# An antibody Fv against a winged helix-turn-helix domain

## The starting design

The target is a winged helix-turn-helix domain-containing protein from Eubacteriales, possibly just one domain of it.

Target sequence: MTHHEFAVLAYLARHPGWVFSASQIYEAVWDRDGEHCGTAVASVISQIRRKLTPDTPKGGYIRTVLGSGYKFESVI

Starting Fv: VH: QVQLVQSGAEVKKPGASVKVSCKASGYTIARYVTHWVRQAPGQGLEYMGWIFALLEMINYAQKFQGRVTMTRDTSISTVYMEVRRLRSDDTAVYYCATYLYYSEVWGQGTLVTVSS VL: DIVMTQSPSSLSASVGDRVTITCRASQNILNLVHWYQHEPGKAPKLLIYAASNLQGGVTSRFSGSGSGTDFTLTISTLQPEDFATYYCLQGFSISETFGGGTKVDIK

All structures here are computed, as is every judgment of whether binding rises, falls or holds; nothing is measured. Binder residues carry the prefix H: (heavy chain) or L: (light chain), and unprefixed residues are the target's. Numbering runs sequentially along each chain, without an antibody numbering scheme.

CDR-H2 lies against a helix bearing Phe6, Leu9, Ala10 and Ala13. On the same helix, Arg14 forms a salt bridge with L:Glu96. The following loop presents Trp18 to H:Tyr102, L:His34 and L:Tyr49. CDR-H1 reaches the target's C-terminal tail, while CDR-L1 meets Phe20 and Gln24.

Each variant is compared with the parent sequence, meaning the best design up to that point.

## H:F52V

The bottom line on H:F52V is poorer predicted binding. In CDR-H2, H:Phe52 packs against Ala13 and the strand residue Phe72. Valine may be too short to fill this space, but the variant has no reliable pose to confirm that. The parent sequence stays.

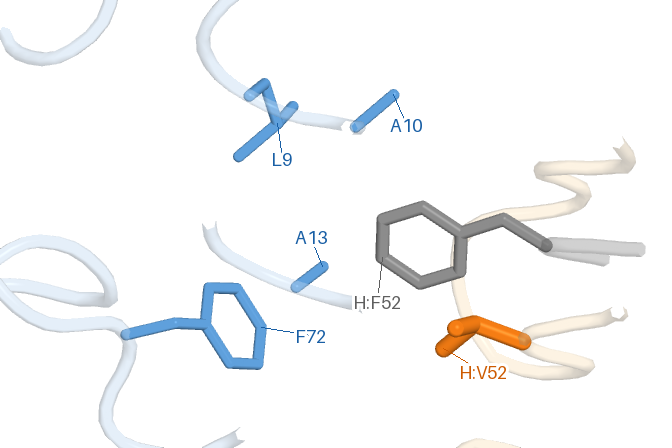
H:F52V near Leu9, Ala10, Ala13 and Phe72, with the old side chain gray, the new one orange and target residues blue. Only one of the repeated predictions is pictured each time, with dashes for its possible hydrogen bonds; the discussion ignores those that don't recur across predictions.

## H:F52Y

With H:F52Y, predicted affinity is roughly maintained. Tyrosine keeps Ala13 and exchanges Phe72 for Leu9, while H:Tyr32 picks up Phe72. A similarly sized ring seems to redistribute the packing without improving it, and the mutation is not kept.

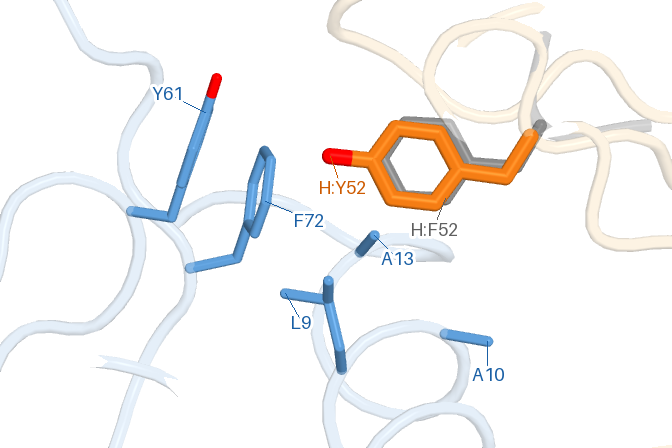
H:F52Y with Leu9, Ala10, Ala13, Tyr61 and Phe72.

## H:R31I and L:E96N

Checking H:R31I with L:E96N shows predicted affinity sharply down. In the parent sequence, H:Arg31 hydrogen-bonds to the Val75 backbone, and L:Glu96 pairs with Arg14 and hydrogen-bonds to His15. Isoleucine has no side-chain donor, and neutral asparagine cannot form a salt bridge. Either loss could matter, and no dependable pose emerges. Both mutations are dropped.

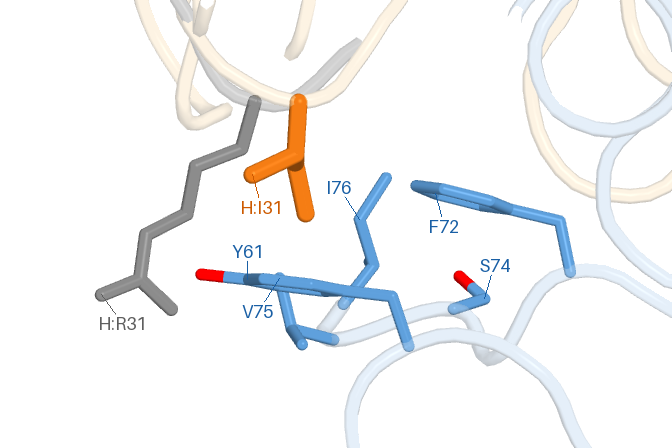
H:R31I with Tyr61, Phe72, Ser74, Val75 and Ile76.

## H:F52A and H:L54G

The predicted effect of H:F52A with H:L54G is that binding gets much weaker. In the parent sequence, H:Phe52 covers Ala13 and Phe72, and H:Leu54 covers Tyr61. Truncating both presumably strips CDR-H2 of hydrophobic surface, although the resulting pose is too uncertain to interpret. The pair is discarded.

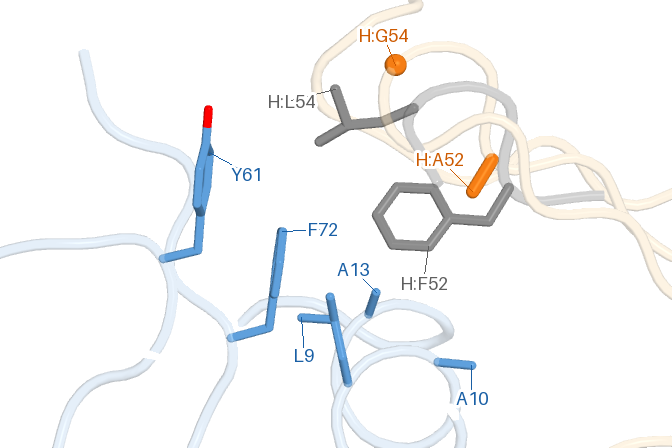
H:F52A and H:L54G with Leu9, Ala10, Ala13, Tyr61 and Phe72.

## H:R31G and L:G91S

Were the binder to take on H:R31G and L:G91S, binding would be expected to improve. The arginine's bond to Val75 gives way to one between the H:Gly31 backbone and Ser74, and H:Thr28 gains packing on Ile76. In CDR-L3, L:Ser91 retains the backbone hydrogen bond to Arg14 and adds contact with His15. Either site could supply the gain, and both mutations enter the parent sequence.

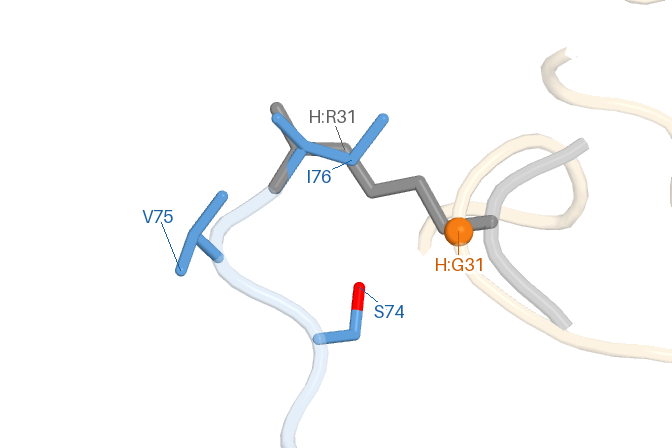
H:R31G with Ser74, Val75 and Ile76.

## H:Y102F

Modeled here is H:Y102F, which appears to leave binding unaffected. In the current parent sequence this CDR-H3 tyrosine only grazes Pro16, and phenylalanine makes no lasting contact, so the hydroxyl seems dispensable. Neighboring H:Tyr101 gains contacts with Pro16, Glu73 and the Ser74 backbone, without net benefit. Tyrosine stays.

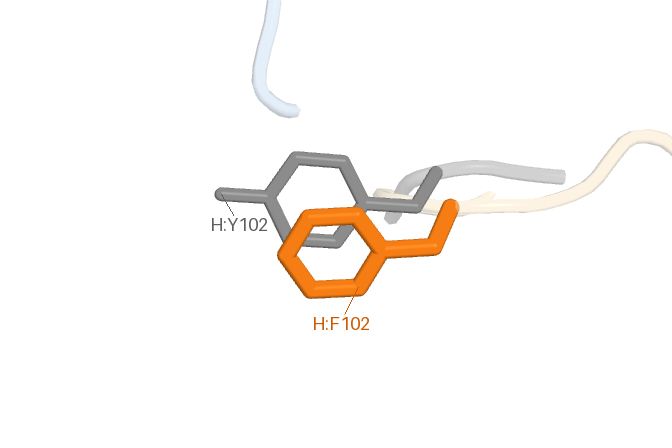
H:Y102F, with no target residue close enough to be drawn.

## H:G31D and H:Y101R

For H:G31D with H:Y101R, the prediction comes down to poorer binding. H:Asp31 loses the Ser74 bond and merely brushes Tyr61 and Phe72, while H:Thr28 leaves Ile76. H:Arg101 replaces neither the tyrosine's packing on Gly17 nor its hydrogen bond to Lys71, whose positive charge may repel it. The two effects cannot be separated, and neither mutation is kept.

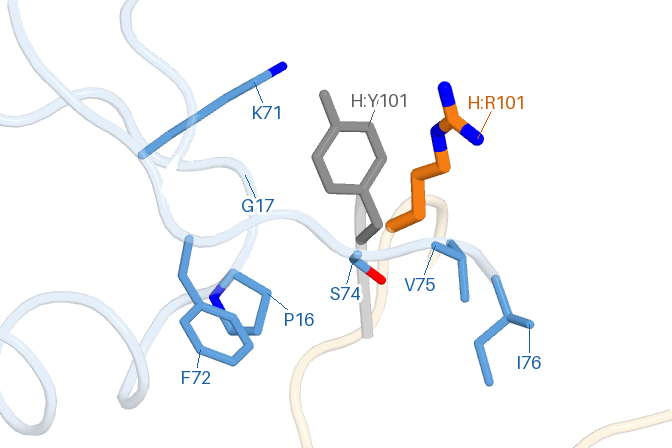
H:Y101R with Pro16, Gly17, Lys71, Phe72, Ser74, Val75 and Ile76.

## L:L32M

With L:L32M, predicted affinity improves. This CDR-L1 position trades Gln24 for Trp18 while keeping Phe20, suggesting that flexible, unbranched methionine fits better against the two aromatic rings. H:Tyr101 also gains contacts, but the same ones brought no benefit with H:Y102F. Methionine is carried forward.

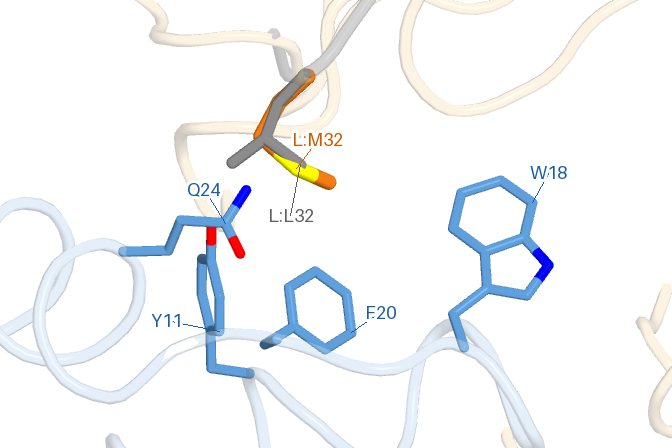
L:L32M with Tyr11, Trp18, Phe20 and Gln24.

## H:F52L

A check of H:F52L puts predicted affinity up. Leucine keeps the Leu9 and Ala13 contacts that phenylalanine now makes, but releases Phe72. Meanwhile CDR-H1 rearranges: H:Tyr27 replaces H:Thr28 on Ile76, H:Gly31 loses its Ser74 bond, and H:Tyr32 leaves Pro16 to hydrogen-bond with the backbone of Ser74 and Val75. Leucine may offer reach that valine lacks while letting nearby loops resettle. It joins the parent sequence.

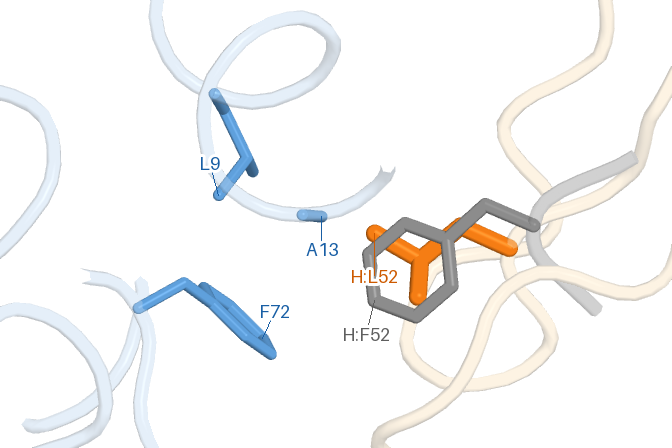
H:F52L with Leu9, Ala13 and Phe72.

## H:T28I and L:L30P

H:T28I with L:L30P is predicted to strengthen binding. The old residues only skim Ile76 and Glu27, respectively, whereas the new ones pack against them. Glu27 also gains a hydrogen bond from L:Asn28 and packing from L:Phe92. Isoleucine plausibly suits its nonpolar partner, and proline may steady CDR-L1. Both are kept, with their separate contributions unknown.

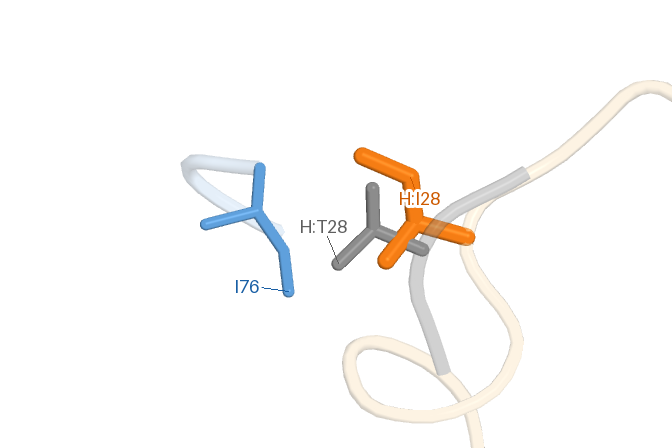
H:T28I with Ile76.

## H:G31N and H:Y99E

If the binder adopted H:G31N and H:Y99E, little change in binding would be expected. H:Gly31, again bonded to Ser74 in this parent sequence, becomes an asparagine that bonds to both Ser74 and the Val75 backbone. H:Glu99 keeps the tyrosine's Pro16 contact and hydrogen-bonds to His15 and Trp18, while L:Ser91 loses its His15 packing. The cost of taking polar groups out of water may offset the new bonds. The parent sequence stands.

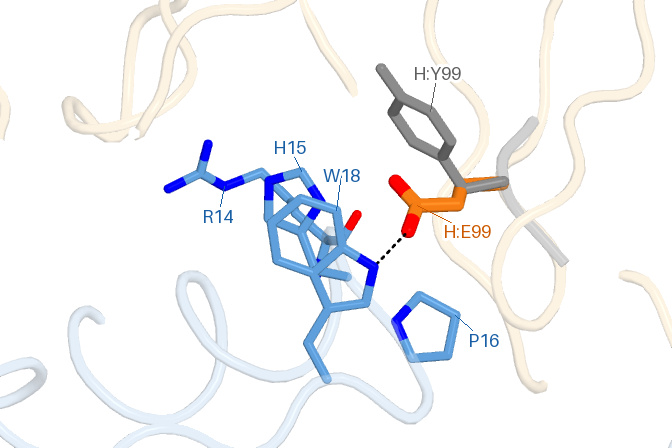
H:Y99E with Arg14, His15, Pro16 and Trp18.

## H:Y102F in the updated parent sequence

In this model, H:Y102F again appears to leave binding unchanged. The tyrosine now rests on Trp18, and phenylalanine preserves that contact while adding Gly17. The hydroxyl still seems unimportant, and the mutation is not adopted.

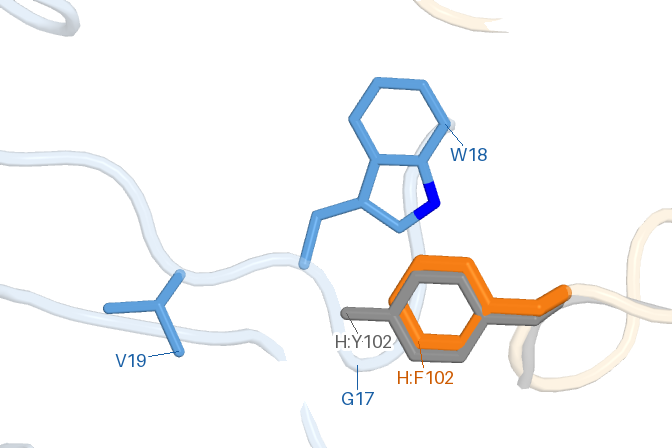
H:Y102F with Gly17, Trp18 and Val19.

## H:L52Y

The upshot of H:L52Y is essentially unchanged predicted binding. Leucine by now has only marginal contact with Ala13. Tyrosine reaches Tyr61 and Phe72, but L:Ile94 loses Ala10, perhaps an even trade. Leucine stays, although its earlier advantage evidently does not mean that rings are excluded here.

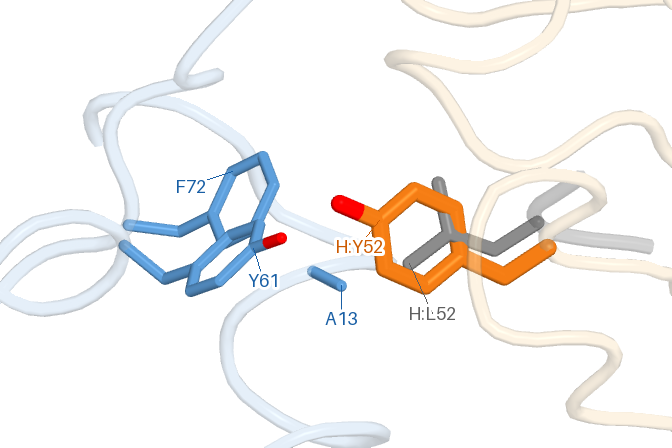
H:L52Y with Ala13, Tyr61 and Phe72.

## H:G31T and H:L55A

With H:G31T and H:L55A, computed affinity holds about level. H:Thr31 maintains a hydrogen bond to Ser74 and adds packing on Tyr61. H:Ala55 gives up the leucine's packing on target Leu52 and Tyr61, only brushing Leu9 and Leu52, while H:Leu54 gains Phe72. Gains may balance losses, and neither mutation is retained.

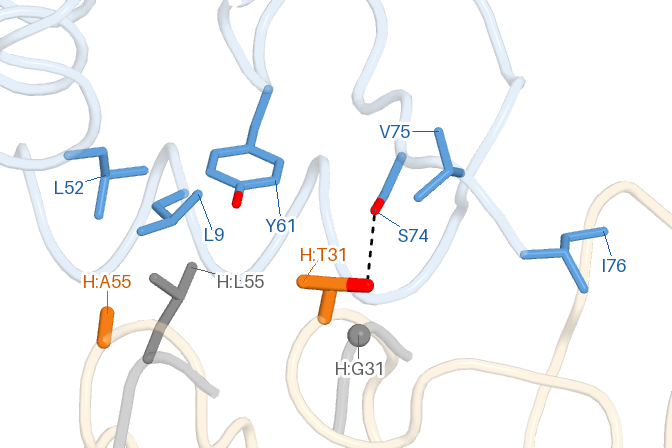
H:G31T and H:L55A with Leu9, Leu52, Tyr61, Ser74, Val75 and Ile76.

## H:Y102D

Checking H:Y102D leaves predicted affinity flat. Aspartate loses the tyrosine's Trp18 packing and finds no stable partner. The light chain also covers Trp18, which may explain why this ring is expendable. The parent sequence is unchanged.

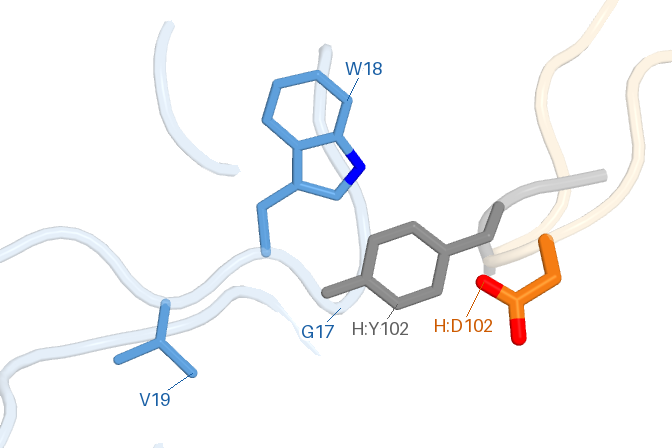
H:Y102D with Gly17, Trp18 and Val19.

## The resulting design

The best design combines H:T28I, H:R31G, H:F52L, L:L30P, L:L32M and L:G91S. It is predicted to bind far better than the starting Fv, with a confidently modeled interface.

Final Fv: VH: QVQLVQSGAEVKKPGASVKVSCKASGYIIAGYVTHWVRQAPGQGLEYMGWILALLEMINYAQKFQGRVTMTRDTSISTVYMEVRRLRSDDTAVYYCATYLYYSEVWGQGTLVTVSS VL: DIVMTQSPSSLSASVGDRVTITCRASQNIPNMVHWYQHEPGKAPKLLIYAASNLQGGVTSRFSGSGSGTDFTLTISTLQPEDFATYYCLQSFSISETFGGGTKVDIK

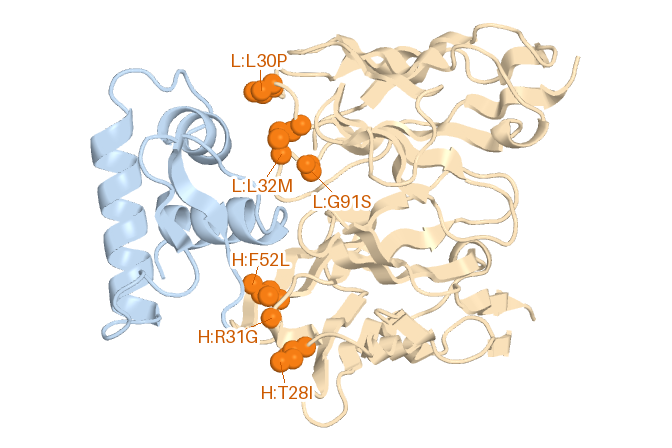
The whole final complex, with the target pale blue, the binder pale orange and side chains that differ from the start as orange spheres.

## What this target wants

The predictions favor hydrophobic coverage of the Phe6 to Ala13 helix face and nearby Tyr61, supplied by H:Val33, H:Trp50, H:Leu54, H:Leu55, H:Met57 and L:Ile94. Position H:52 does well with leucine and tolerates aromatic rings. Around Trp18 and Phe20, methionine at L:32 is favored, supported by L:His34 and L:Tyr49.

The polar center is Arg14, met by an acid at L:96 and backbone hydrogen bonds from L:Ser91 and L:Ser93. At the edges, the favored combination places H:Ile28 on Ile76, L:Pro30 on Glu27, and H:Gly31 and H:Tyr101 at Ser74, although these preferences rest on paired mutations. Small neutral polar residues also appear tolerated at H:31, and H:102 is permissive.

The predictions argue against shrinking H:52 to valine or truncating H:52 and H:54 together. They also disfavor isoleucine at H:31 paired with asparagine at L:96, and aspartate at H:31 paired with arginine at H:101. Extra hydrogen bonds alone do not guarantee stronger predicted binding.